Q: The target is a Mop domain-containing protein from Actinomycetota: MDRRRKNSIQRTSGGHRIIKGADLAKFLTDSNNDPSITTHLSARNRFLGLVTKVKKDNVMAQIEIQAGGQRIVSLISSEAAEAMKLKPGVIAAAVIKSTNVVVELP

The starting design is an 87-residue minibinder: SAYLMSEIEVQFFINAFSKIKSPKKLEKVKDFFRELLKKNGLKDKADALVNAAFPNGKVDAAGFREMAAQPVISDEDRASLADILAQ

In silico complex, binder last:
């Protein structure tokens, strides 16, 4: 499906378009050299839940998400919280890069 | 403002409710939907719709979808449901 390219673009279905294959291959290769992009697509820790609390001032917002039996807390800018329209009852996912998860034994 | 649950919300809640092990928590969820339906003018059908959504203490996906298609649900109601699930 994907092809390198010379400028093409052409198509078959599976949904593609014909994107110039060399450009896509370079993008995928650059993503492999940047683990955060690849981790974002395949290795991210993602916990879907419900927002239960939003506490914010003019600068920052503390967002609490209940995901199953776990309560997850995120601190983001108030601007981001407003842009996402976060409020109690909103479905949201807590997403954590693999490199930010610490493993600890009981 | 109040609007119908989206399909994403419906799927999320079917999954969340299927994991409830506490009969008391499930009863709070059922009470929430009974009251929601009554507020939406469906008092005469509320018990039947809720019982079809939660037969034998478990969520039934088809029954829940039928029930959830009836009322609009406000932001305040969504927050109340989130609080029940967090208990």
């Amino acid at each position: 499906m994907d092809r390198r390219r010379k400028n093409s673009i052409q198509r078959t279905s599976g949904g593609h378009r014909i994107i110039k294959g060399a450009d896509l291959a370079k993008f995928l290769t650059d993503s492999n050299n940047d683990p955060s992009i690849t981790t974002h697509l395949s290795a991210r820790n993602r916990f879907l839940g419900l927002v239960t609390k939003v506490k914010k001032d003019n600068v920052m917002a503390q967002i609490e998400i209940q995901a199953g039996g776990q309560r997850i807390v995120s601190l983001i800018s108030s601007e981001a919280a407003e842009a996402m329209k976060l409020k109690p009852g909103v479905i949201a996912a807590a997403v954590i890069k693999s490199t930010n998860v610490v493993v600890e034994l009981p | 403002s109040a609007y119908l649950m989206s399909e994403i919300e419906v799927q999320f809640f079917i999954n969340a409710f299927s994991k409830i092990k506490s009969p008391k928590k499930l009863e709070k969820v059922k009470d929430f939907f009974r009251e929601l339906l009554k507020k939406n003018g469906l008092k005469d059908k509320a018990d039947a719709l809720v019982n079809a959504a939660f037969p034998n203490g478990k969520v039934d996906a088809a029954g829940f979808r039928e029930m959830a298609a009836q009322p609009v649900i406000s932001d305040e109601d969504r927050a109340s449901l989130a609080d029940i699930l967090a208990q």

Where do they meet?

A: Mainly on the target's strands. In binder helix 1, Glu9, Phe12 and Phe13 cover a hydrophobic patch formed by target Leu48, Gly49, Leu50 and Ile91. Binder helix 5 meets target Leu50, Gln66 and the stretch from Lys87 to Gly89. All structures and binding outcomes here are computed predictions, not measurements.

Q: Is the first step, I8W, R78Y and A86Q, an upgrade or a downgrade for binding?

A: A large predicted downgrade. Originally, binder Ile8 grazes target Ile91, while binder Arg78 and Ala86 rest on target Gly89 and Gln66. The variant cannot be placed reliably, so no single swap can be blamed.

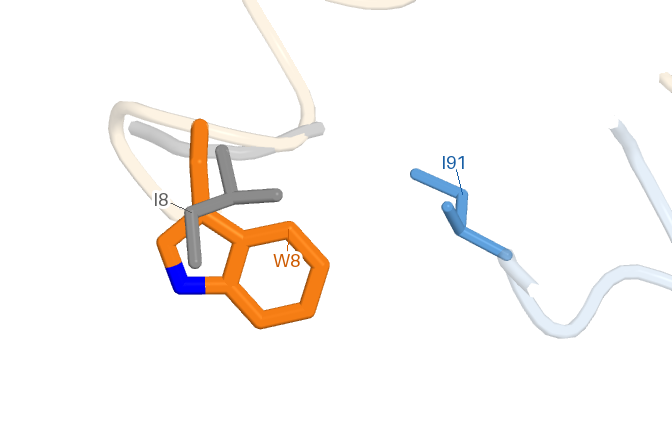
I8W on the earlier pose near target Ile91, with the old side chain gray, the new one orange and target residues blue. Dashes in these pictures mark polar contacts in a single prediction; some don't hold up in repeat predictions, and the text doesn't count them.

Q: Weaker or stronger: the binder with E9W, F13W and A86L?

A: Much weaker, by prediction. The replaced residues touch target Ile91, Leu50 and Gln66, respectively. Larger side chains may crowd the interface, but there is no dependable pose to show it.

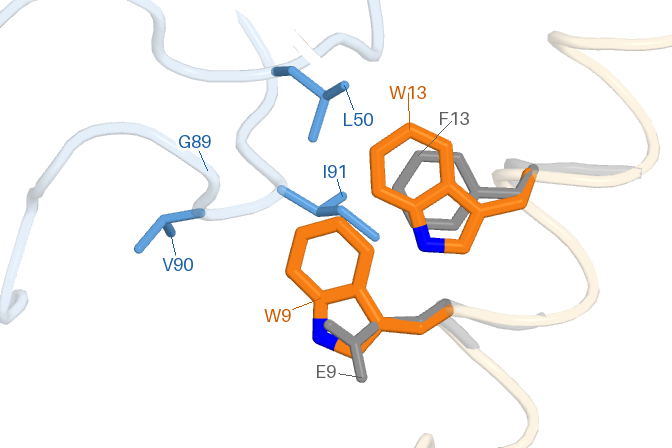
E9W and F13W on the earlier pose, near target Leu50 and Ile91.

Q: Might F13Y, A16I and K19A be expected to make binding poorer?

A: No; this variant should bind better, and it becomes the incumbent, the design that further swaps build on. Binder Ile16 reaches target Gln66 and Gly68, where alanine had no steady contact. Binder Tyr13 only brushes target Leu50, and binder Ala19 skims a target loop. As the pose shifts, binder Arg78 gains target Leu50, Ile91 and a hydrogen bond to the Gly89 backbone, while binder Asp75 loses its salt bridge to target Lys87. Isoleucine's reach may help, though its effect is not isolated.

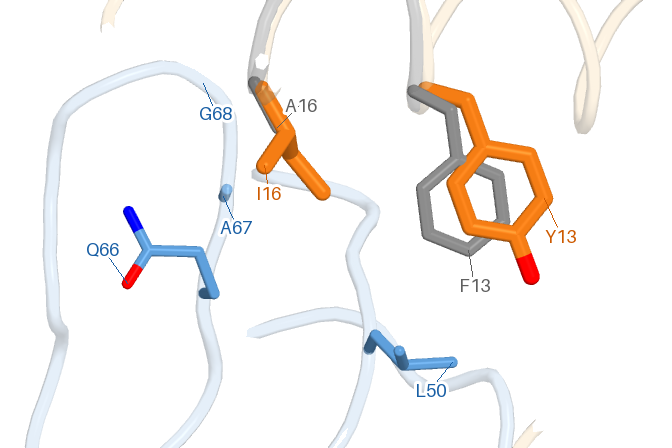
A16I and F13Y in the new pose, near target Leu50, Gln66 and Gly68.

Q: Does the variant with Y3G, A79T and L85K lose affinity?

A: Yes, a large loss is predicted, with no trustworthy pose. In the incumbent, loop residue Tyr3 has no steady contact, Ala79 grazes target Pro88 and Gly89, and the binder's Leu85 backbone hydrogen-bonds to target Arg71. Lysine might be repelled by that arginine, but the other swaps could also contribute.

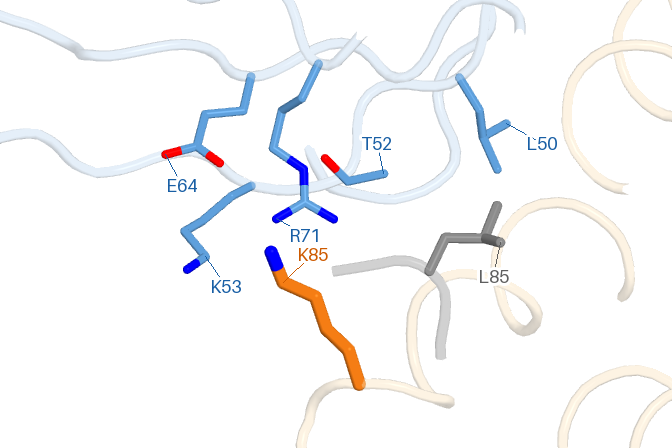
L85K on the earlier pose, near target Lys53 and Arg71.

Q: Summarise the binding consequence of L85T alone.

A: Greatly reduced predicted binding, and an uncertain pose. Binder Leu85 bonds to target Arg71 through its backbone, yet the side chain evidently matters. Threonine favors helices less than leucine and may unsettle the end of helix 5.

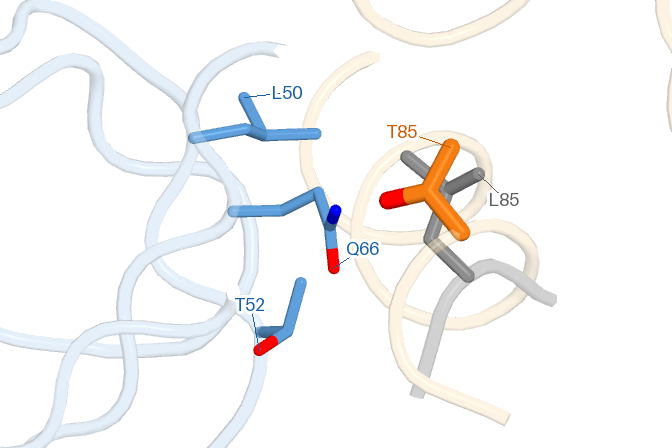
L85T on the earlier pose, near target Leu50, Thr52 and Gln66.

Q: Are Y3I, R78E and A86R together an upgrade or a downgrade?

A: A steep predicted downgrade, without a reliable placement. R78E reverses the charge of the side chain that bonds to target Gly89, and glutamate cannot donate that hydrogen bond. Binder Ala86 touches target Thr52 and bonds through its backbone to target Arg71, so arginine there may face repulsion. Neither explanation is isolated.

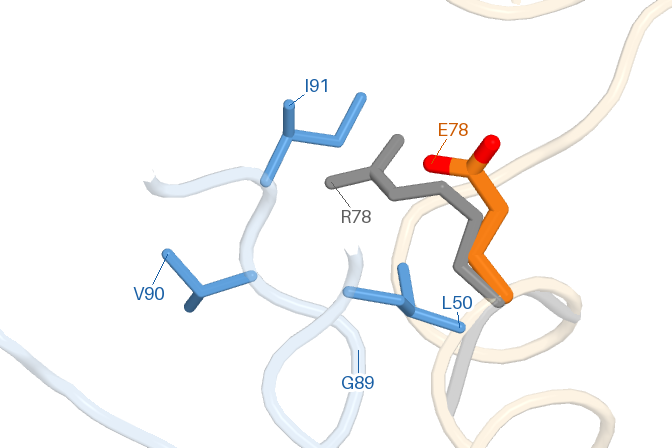
R78E on the earlier pose, near target Leu50, Gly89 and Ile91.

Q: Weaker or stronger with L4S, E9Y and A86D?

A: Far weaker, as modelled. Binder position 4 still has no steady contact, and Tyr9 adds target Ala25 to Ile91. Binder Asp86 forms salt bridges with target Lys53 and Arg71 but sits close to the negative target Glu64. That repulsion, or the shifted pose, may outweigh the new contacts.

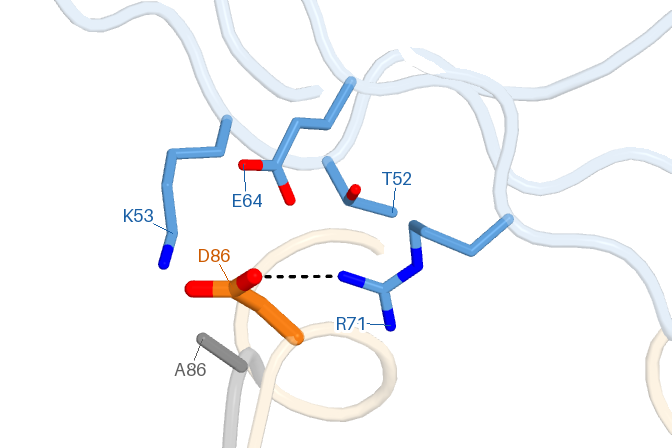
A86D with target Thr52, Lys53, Glu64 and Arg71.

Q: Might the variant with E9L, R78M and A79I bind more poorly?

A: Yes, much poorer binding is expected. Binder position 9 trades target Ile91 for Leu24, and binder Ile79 makes only glancing contact, as alanine did. Binder Met78 keeps target Gly89 but loses the hydrogen bond and the contacts with Leu50 and Ile91, plausibly part of the cost.

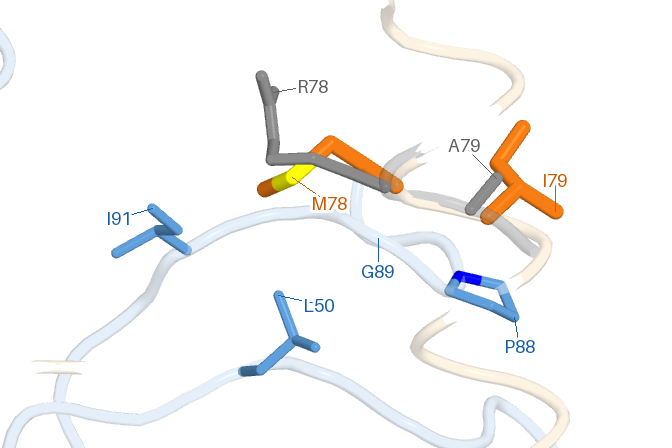
R78M and A79I in the new pose, near target Pro88 and Gly89.

Q: Does the I8E variant lose affinity?

A: Yes, predicted affinity drops sharply, and no pose is convincing. The incumbent's Ile8 lies against target Leu48. A charged glutamate probably pays heavily for shedding water beside that hydrophobic side chain.

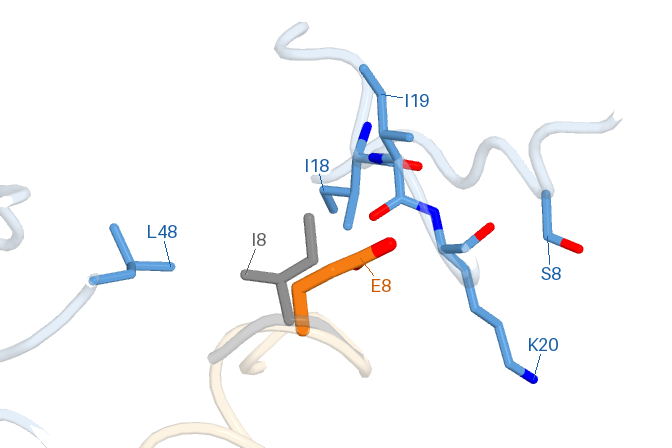
I8E on the earlier pose, near target Ile18, Lys20 and Leu48.

Q: Summarise the effect of S6E, F12N and A82H.

A: Greatly reduced computed binding, with the placement unresolved. Binder Ser6 has no steady contact, but Phe12 covers target Leu48, Gly49 and Ile91, and binder Ala82 fits against target Leu50 and Pro88. Polar asparagine may cover the patch poorly, or histidine may lack room.

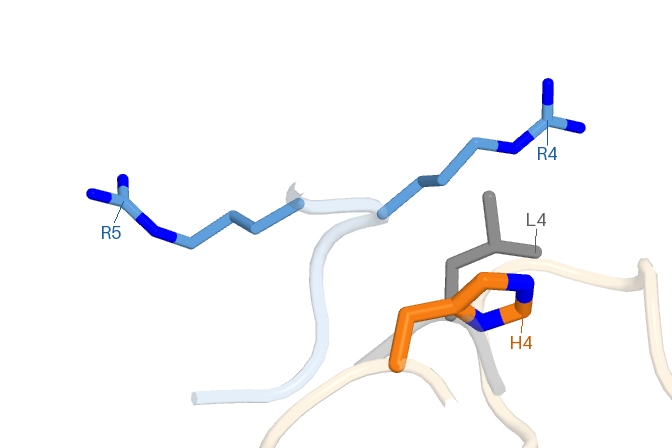
L4H in the new pose, near target Arg4 and Arg5.

Q: That skips a step: L4H, Y13I and L81V come just before those swaps, on the same incumbent. Upgrade or downgrade?

A: A large predicted downgrade. Binder His4, like leucine, makes no steady contact, Val81 still only brushes target Leu50, and binder Ile13 loses tyrosine's light touch there. The pose shifts, separating binder Ile16 from target Gln66 and Gly68, and binder Glu9 from target Ile91. Helix 1 may be seated less well. As with the A82H variant, nothing carries forward.

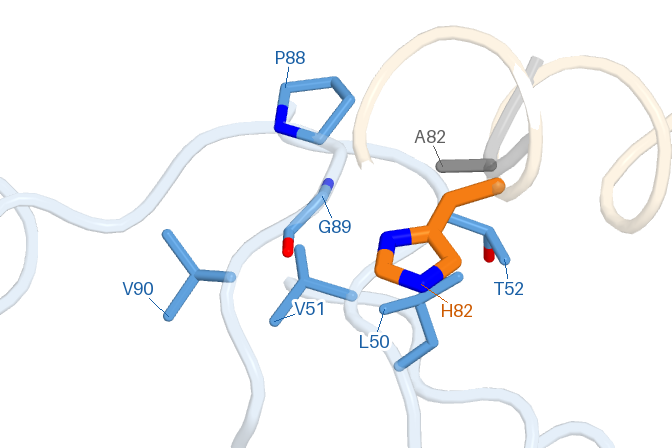
A82H on the earlier pose, near target Leu50 and Pro88.

Q: Weaker or stronger: the binder with I8L?

A: Weaker, the prediction says. Leucine gives up isoleucine's contact with target Leu48 and only skims target Leu24 and Leu28, while binder Arg78 loses target Leu50. Both side chains are hydrophobic and equal in size, so shape seems to matter here too.

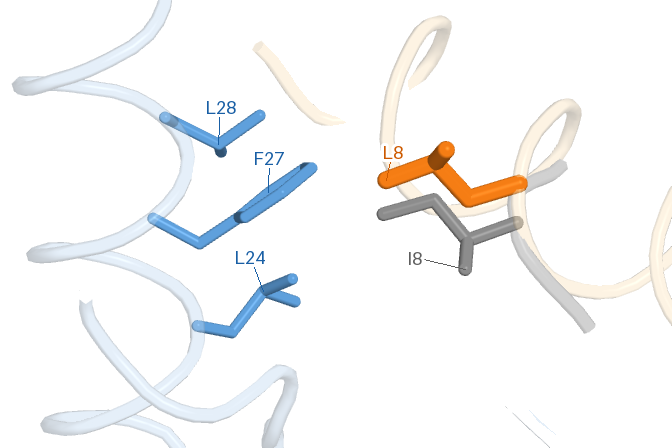
I8L in the new pose, near target Leu24, Phe27 and Leu28.

Q: Might F12Y, R78I and D83A make binding poorer?

A: Yes, far poorer binding is expected, with no credible pose. Binder Tyr12 brings a hydroxyl to the hydrophobic patch, and an isoleucine side chain cannot hydrogen-bond to target Gly89. Binder Asp83 only grazes target Pro88 beforehand. Their effects cannot be separated.

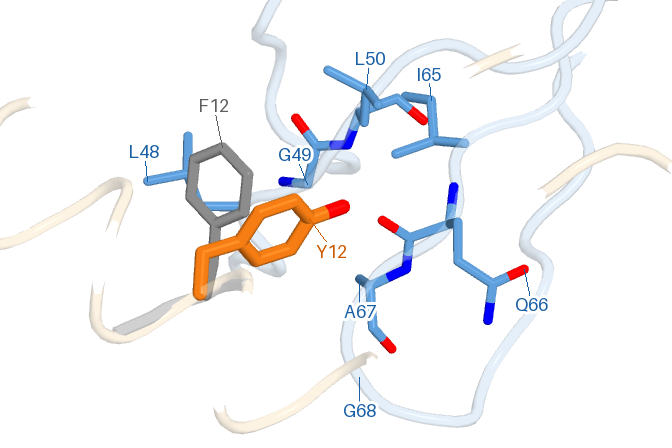
F12Y on the earlier pose, near target Leu48, Gly49 and Leu50.

Q: Is affinity lost with I16Y, R78K and L85R?

A: Yes, the predicted loss is large and the pose uncertain. Tyrosine may be too bulky where binder Ile16 meets target Gln66 and Gly68. Lysine lacks arginine's broad tip beside target Gly89, and binder Arg85 could repel target Arg71. Any of these might contribute.

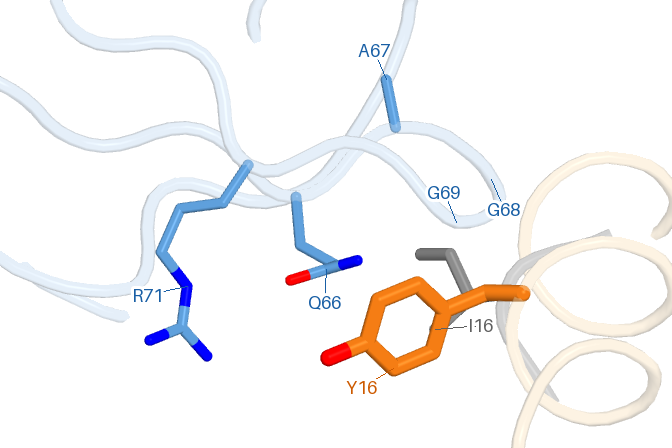
I16Y on the earlier pose, near target Gln66 and Gly68.

Q: Summarise the binding consequence of R78L alone.

A: Greatly reduced modelled binding. Binder Arg78 lies across target Leu50, Gly89 and Ile91, whereas leucine only brushes target Arg17 and Gly89 in a shifted pose. This suggests that arginine's length or polar tip supplies something a shorter hydrophobic side chain cannot.

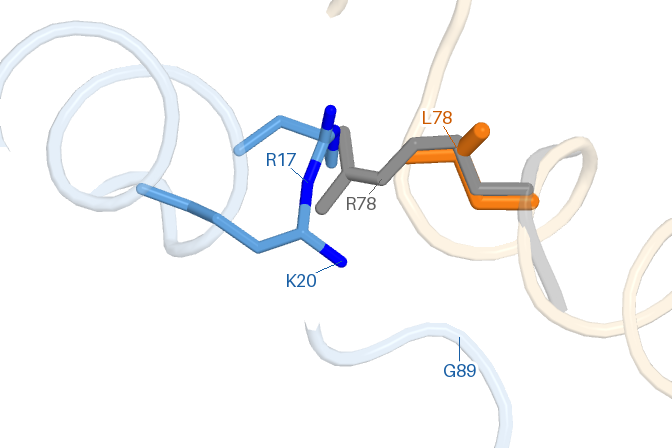
R78L in the new pose, near target Arg17, Lys20 and Gly89.

Q: Is F12I an upgrade or a downgrade?

A: A large predicted upgrade, and the new incumbent. Isoleucine covers the same target residues, Leu48, Gly49 and Ile91, but the pose shifts and binder Tyr13 settles onto target Leu50. Binder Ile16 loses target Gly68, and binder Arg78 loses target Leu50 and its hydrogen bond, so that bond is apparently dispensable here. The smaller, branched side chain may seat helix 1 better, though the contacts alone do not explain so large a gain.

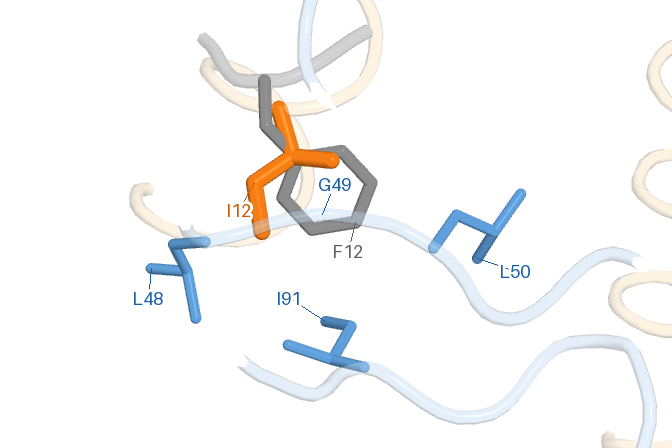
F12I with target Leu48, Gly49, Leu50 and Ile91.

Q: Weaker or stronger: the binder with A19K?

A: Neither; predicted binding is about the same, and the incumbent stays. The restored lysine rests against target Gly68 and Gly69, which alanine hardly reaches, but that extra loop contact brings no evident benefit.

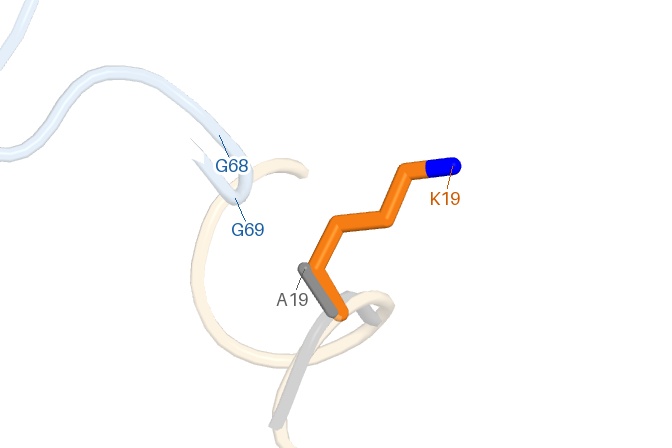
A19K with target Gly68 and Gly69.

Q: Which design is best overall?

A: The one carrying F12I, F13Y, A16I and K19A, with a confidently modelled interface and far better predicted binding than the start: SAYLMSEIEVQIYINIFSAIKSPKKLEKVKDFFRELLKKNGLKDKADALVNAAFPNGKVDAAGFREMAAQPVISDEDRASLADILAQ

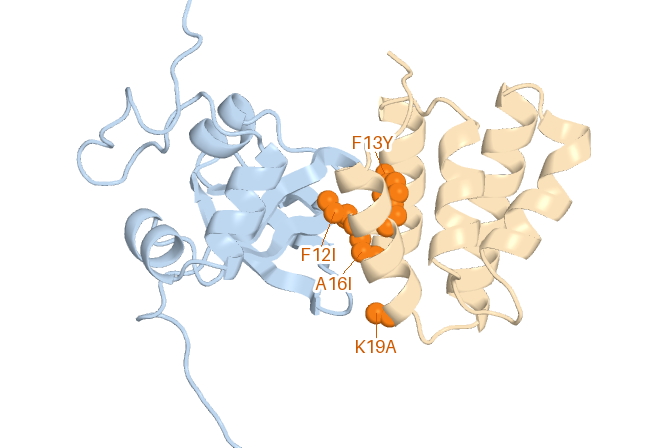
The final complex, with the target pale blue, the binder pale orange and side chains that differ from the start as orange spheres.

Q: What does this target want from a binder?

A: The predictions favor well-fitted hydrophobic side chains on helix 1. That means isoleucine at binder position 8, and isoleucine rather than phenylalanine at 12, over target Leu48, Gly49 and Ile91. Binder Tyr13 and Ile16 meet target Leu50 and Gln66, though their benefit appears only within a group of swaps. Position 19 accepts alanine or lysine.

On helix 5, they favor binder Arg78 beside target Gly89, and helix-friendly binder Leu85, whose backbone bonds to target Arg71. Small alanines remain at 82 and 86, against target Pro88 and Thr52, although alternatives there fare badly only in combinations. The clearest things to avoid are glutamate or leucine at 8, leucine at 78 and threonine at 85. Added bulk or new salt bridges do not guarantee better predicted binding.